# Fitting a nanobody to an Alba-like domain

This site mixes exposed aromatic rings, which are costly to leave in water, with lysines and glutamines, which are costly to bury without polar partners. A binder has to accommodate both. The target is an Alba-like domain-containing DNA/RNA-binding protein from Naegleria. Nothing here has been assayed: structures and binding effects alike are computed.

Target: MSTSSNVPQGKQDDNKIQVSATKQSLSFYVYLSKKFLKNNEEIELSGLGSAINTVVSCAEILKNQKLATISKIQTSTVPVSSKNEQSFQKAKIQIYLKKTAGFDAIIQKQEEEQEERKKQKEQK

Starting nanobody: QVQLVESGGGLVQAGGSLRLSCAASGRTFSRYDMGWFRQAPGKEREIVGAIDKSGSFTYYADSVRGRVTISRDYAQNTVYLQMNSLKPEDTAVYYCAAWTFVRAPGGSGLEPYYYWGQGTQVTVSS

Numbering runs sequentially along each chain, without an antibody scheme. All substitutions are in the binder, and each variant is built on and compared with the incumbent, the best design up to that point.

## Arginine 103 to glutamate, glycine 107 to alanine

Where these CDR3 substitutions are made, predicted affinity slips. Arg103 forms a salt bridge with target Asp13, whereas glutamate only grazes target Lys11. Position 107 brushes target Gln18 either way. The lost charge pair is a plausible cause, though neither substitution is isolated.

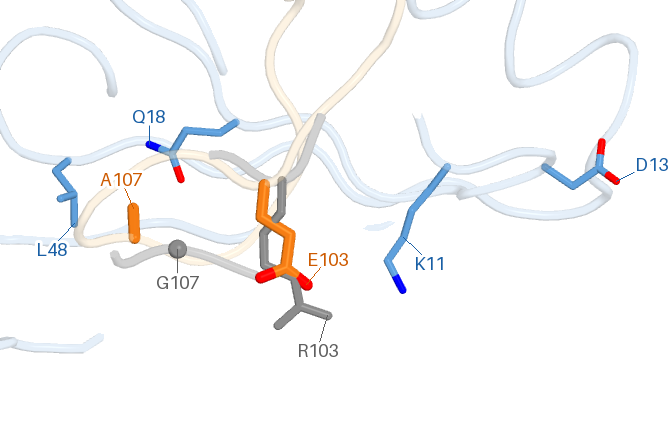
Arginine 103 to glutamate and glycine 107 to alanine near target Lys11, Asp13 and Gln18, with old side chains gray, new ones orange and target residues blue. Here and below, any dashes link polar atoms that lie close in one sampled model; some don't hold up in repeat predictions, and the text doesn't count them.

## Tyrosine 59 to lysine, arginine 103 to tryptophan, leucine 110 to tyrosine

For predicted binding, this trio is severely detrimental. In the incumbent, CDR2's Tyr59 rests against target Tyr31, Arg103 pairs with target Asp13, and CDR3's Leu110 contacts target Asp13 and Phe36. The variant cannot be placed reliably, so the blame stays shared.

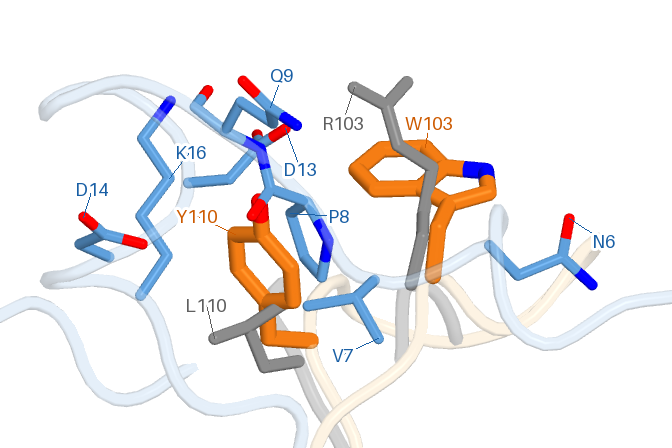
Leucine 110 to tyrosine and arginine 103 to tryptophan, laid onto the earlier pose near target Asp13, Asp14 and Lys16.

## Proline 112 to asparagine

This CDR3 substitution hurts predicted binding. Pro112 sits against target Phe28 and Leu32, while asparagine hardly reaches Phe28. Binder Leu110 also loses its backbone hydrogen bond to target Gln18, suggesting that proline both fills a hydrophobic spot and braces the loop.

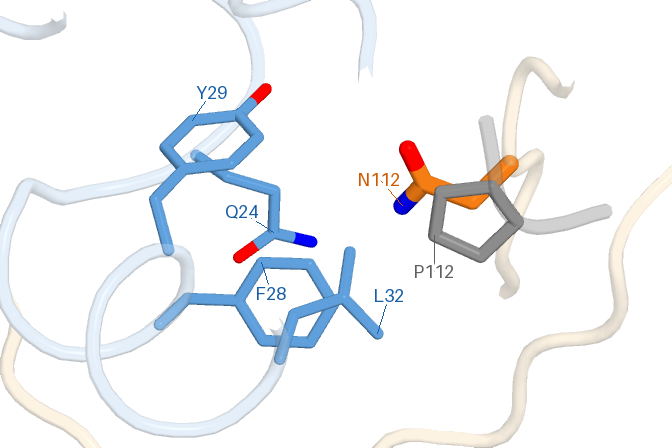
Proline 112 to asparagine beside target Phe28 and Leu32.

## Arginine 31 to lysine, leucine 110 to tyrosine, tyrosine 115 to phenylalanine

With these substitutions, modelled affinity falls, and the variant has no dependable placement. Binder Arg31 (CDR1) and Tyr115 (CDR3) have no steady target contact to lose. Suspicion therefore falls on position 110, whose backbone pairs with target Lys16 and Gln18 and where a ring may be too bulky.

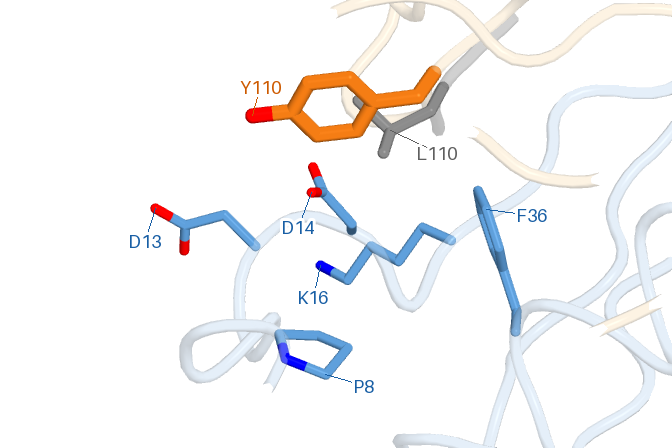
Leucine 110 to tyrosine near target Asp13, Lys16 and Phe36.

## Aspartate 52 to tryptophan

This CDR2 substitution is predicted to be highly detrimental. Asp52 only skims target Lys35, and the variant's position on the target is unresolved. Such a faint contact explains little, although a large indole might crowd the target helix or distort CDR2.

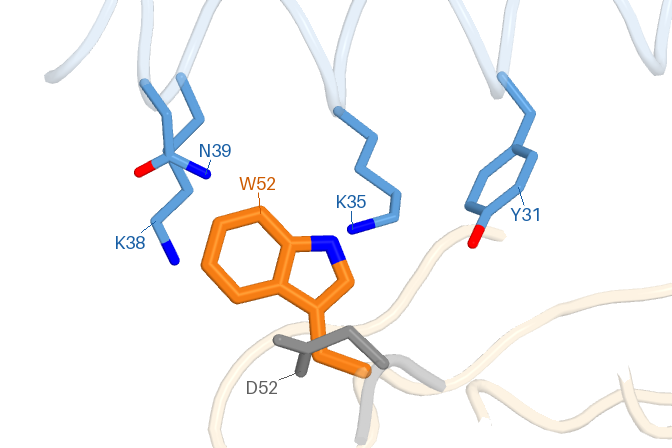
Aspartate 52 to tryptophan, laid onto the earlier pose near target Tyr31, Lys35 and Lys38.

## Leucine 110 to valine, tyrosine 114 to arginine

These CDR3 substitutions help predicted binding, and both carry forward. Val110 keeps the backbone pairing and the contact with target Phe36, while trading target Asp13 for Asp14. Its branched side chain may suit this strand-like geometry. Arg114, like tyrosine, hydrogen-bonds to target Gln24 and touches Phe28.

The pose shifts too: framework Ile47 gains a backbone hydrogen bond to target Ser27, and CDR2's Phe57 leaves target Tyr31 and Lys34. Neither substitution can take sole credit.

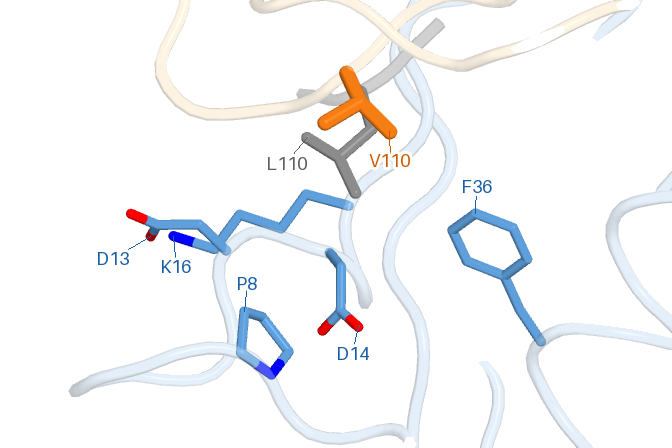
Leucine 110 to valine near target Asp13, Asp14, Lys16 and Phe36.

## Phenylalanine 57 to aspartate

Where this CDR2 substitution is made, predicted affinity climbs, and Asp57 joins the incumbent. The phenyl ring lies against target Lys35 and Lys38 without compensating their charge, whereas aspartate forms salt bridges with both. That apparently outweighs the loss of binder Asp33's bridge to Lys35.

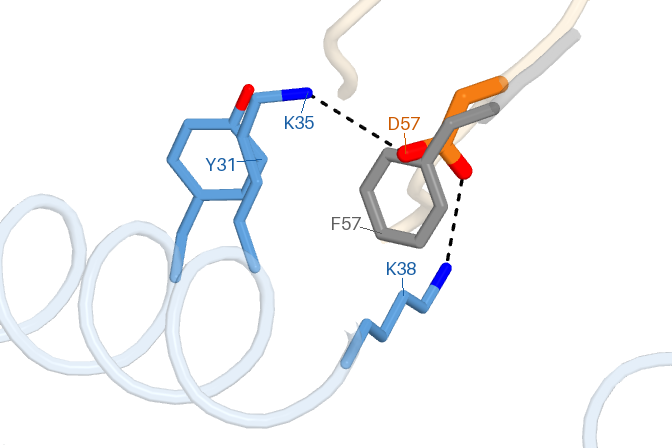
Phenylalanine 57 to aspartate beside target Tyr31, Lys35 and Lys38.

## Threonine 58 to valine, proline 112 to leucine

For modelled binding, this pair is strongly detrimental. CDR2's position 58 loses only a glancing contact with target Lys38. Pro112 nestles among target Phe28, Tyr29 and Leu32, but leucine retains just Phe28. Alongside the asparagine result, this suggests that proline's shape matters beyond its hydrophobicity.

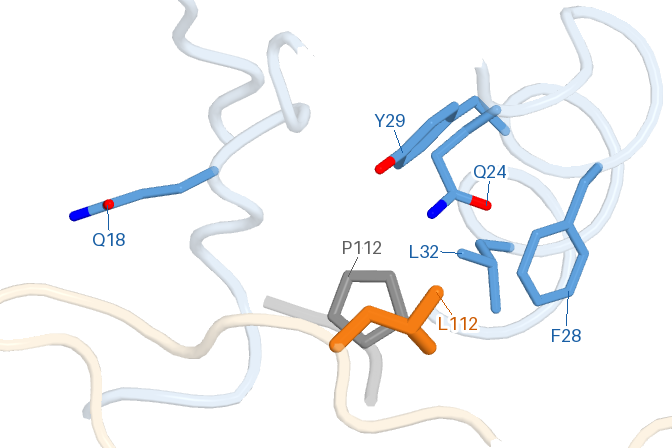
Proline 112 to leucine near target Phe28, Tyr29 and Leu32.

## Aspartate 33 to glutamate, aspartate 52 to leucine, glycine 109 to valine

This combination badly hurts predicted binding and leaves the binding mode uncertain. The original contacts are all slight: Asp33 (CDR1) with target Tyr31 and Lys35, Asp52 with Lys35, and Gly109 (CDR3) with target Asp14 and Lys16. Each replacement is larger, so crowding is possible but unproven.

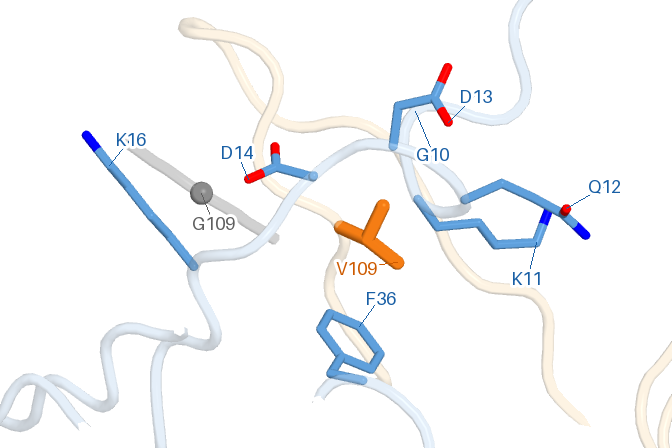
Glycine 109 to valine, laid onto the earlier pose near target Asp14 and Lys16.

## Alanine 104 to serine, glycine 106 to aspartate

With these CDR3 substitutions, predicted affinity is essentially preserved, and the incumbent stays. Ser104 adds a hydrogen bond to alanine's contact with target Gln18. Unlike glycine, Asp106 engages the target, bonding to Gln18 and bridging to Lys92. These gains may only repay the cost of displacing water.

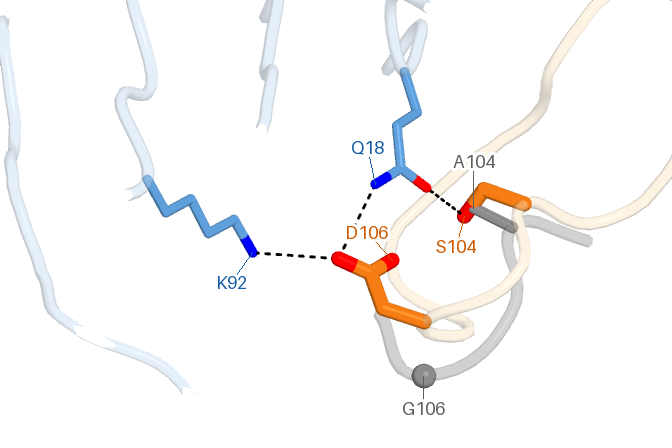
Alanine 104 to serine and glycine 106 to aspartate near target Gln18 and Lys92.

## Aspartate 57 to glutamate, phenylalanine 101 to tryptophan

For predicted binding, these enlargements are detrimental. Glu57 keeps the salt bridge to target Lys35 but loses Lys38. CDR3's Trp101 meets target Leu32 and Phe36 just as phenylalanine does, and binder Arg114 loses its hydrogen bond to target Gln24. Glutamate may be too long, though tryptophan could also contribute.

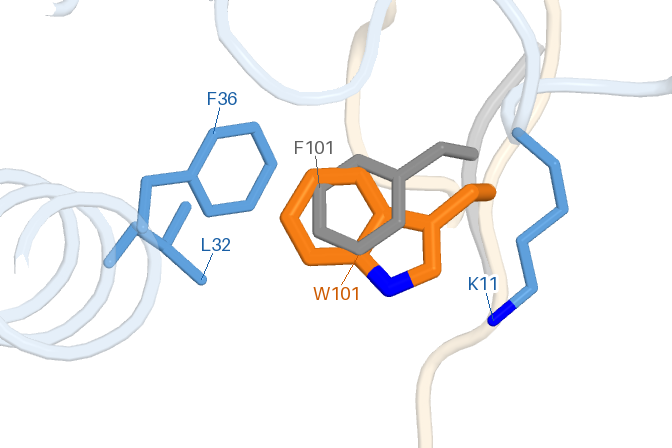
Phenylalanine 101 to tryptophan beside target Leu32 and Phe36.

## Tyrosine 113 to asparagine

This CDR3 substitution neither helps nor hurts predicted binding appreciably, and is not adopted here. Neither side chain makes steady target contact, which probably explains the tolerance.

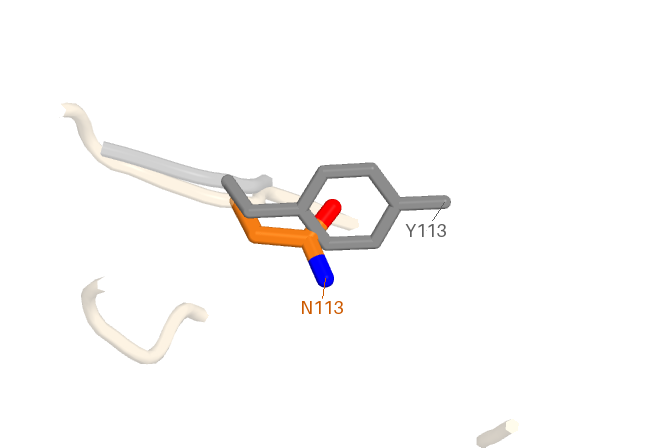
Tyrosine 113 to asparagine, with no target residue close enough to draw.

## Tryptophan 99 to glutamate, glycine 109 to asparagine, valine 110 to tyrosine

Where these CDR3 substitutions are made, modelled affinity plunges and the pose changes. Trp99 covers target Phe28 and Tyr31, while glutamate merely grazes target Gln12. Asn109 brushes target Gln18, and Tyr110 rests against it without valine's backbone pairing. Losing the aromatic cover and the pairing together probably unseats the loop.

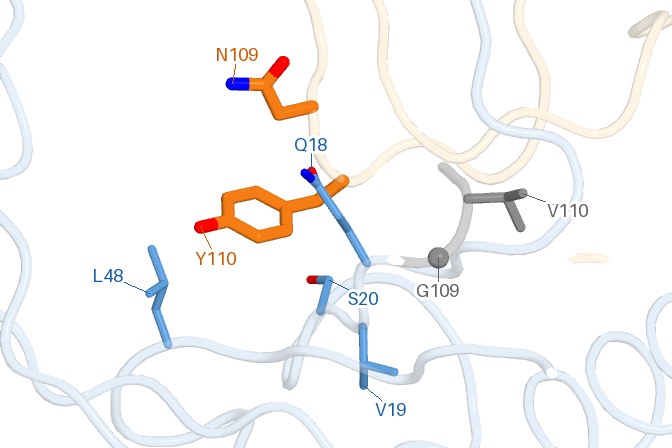
Valine 110 to tyrosine and glycine 109 to asparagine near target Gln18, Val19 and Ser20, with the old binder laid onto the new pose.

## Aspartate 33 to isoleucine

This CDR1 substitution is predicted to be very detrimental. Aspartate lightly touches target Tyr31 and Lys35, while isoleucine presses against Lys35 and the pose shifts. Framework Phe37 loses target Phe28, and Ile47 loses target Ser27 and Tyr31. Despite a new bridge from binder Asp52 to Lys35, the added bulk seems to displace the framework.

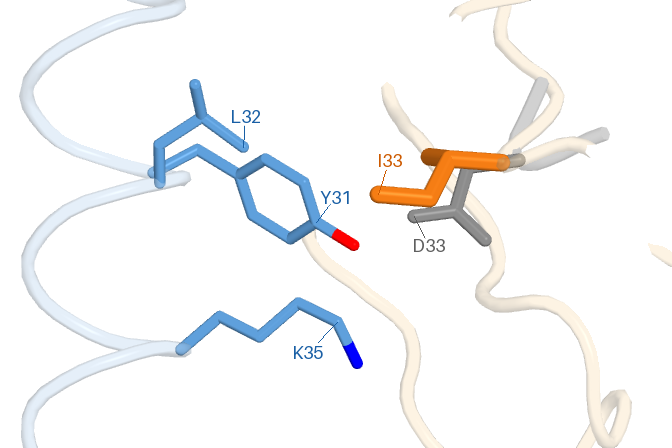
Aspartate 33 to isoleucine beside target Tyr31, Leu32 and Lys35.

## Arginine 31 to threonine, tyrosine 113 to asparagine, arginine 114 to threonine

This set helps predicted binding, and all three carry forward. Binder positions 31 and 113 make no steady contact before or after. Thr114 keeps the hydrogen bond to target Gln24 and lies against it instead of Phe28. Framework Phe37 and Trp116 now reach Gln24 too, although Pro112 loses target Leu32.

The smaller residue may let the framework approach, but removing arginines could also ease repulsion from this lysine-rich target.

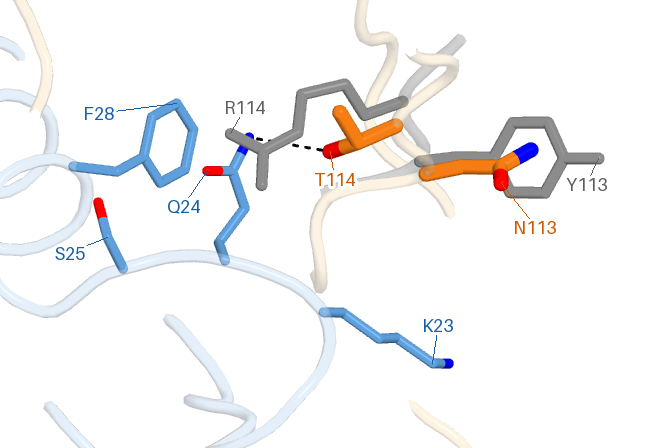
Arginine 114 to threonine and tyrosine 113 to asparagine, with target Lys23, Gln24 and Phe28 drawn.

## Alanine 104 to serine, proline 105 to serine, glycine 106 to aspartate

With these CDR3 substitutions, predicted affinity is roughly unchanged, so the incumbent stands. Ser104 touches target Gln18 as alanine does, Ser105 hydrogen-bonds where proline only brushes it, and Asp106 gains a bridge to target Lys92. Again, extra polar contacts here bring no evident benefit.

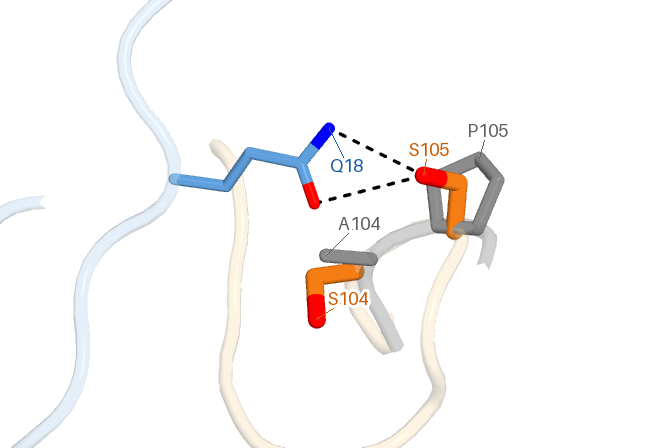
Proline 105 to serine and alanine 104 to serine beside target Gln18.

## What this target wants from a binder

The best design carries Thr31, Asp57, Val110, Asn113 and Thr114. It is predicted to bind far better than the start, with a confidently modelled interface.

Final nanobody: QVQLVESGGGLVQAGGSLRLSCAASGRTFSTYDMGWFRQAPGKEREIVGAIDKSGSDTYYADSVRGRVTISRDYAQNTVYLQMNSLKPEDTAVYYCAAWTFVRAPGGSGVEPNTYWGQGTQVTVSS

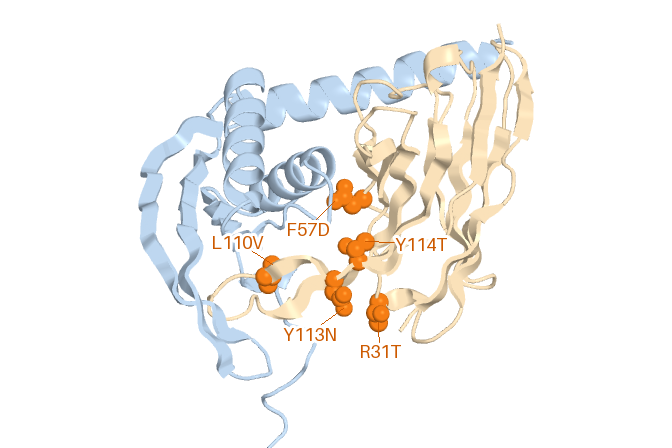
The final complex, with the target pale blue, the binder pale orange and side chains that differ from the start as orange spheres.

The predictions favor hydrophobic cover for target Phe28, Tyr29, Tyr31, Leu32 and Phe36, supplied by binder Phe37, Ile47, Tyr59, Trp99, Phe101 and Pro112. Beside that core, they favor aspartate at binder position 57 for target Lys35 and Lys38, and retain Glu111 opposite target Lys23.

Binder position 110 does best with a compact aliphatic residue, its backbone paired with target Lys16 and Gln18. Position 114 suits a small hydrogen-bonding side chain at target Gln24. Both preferences come from combined substitutions.

The predictions argue against replacing binder Pro112 or enlarging Asp33 and Asp52, despite those aspartates' faint contacts. Tyrosine at 110 also looks risky, though it is never tested alone, and extra polar groups at 104 to 106 offer no clear gain.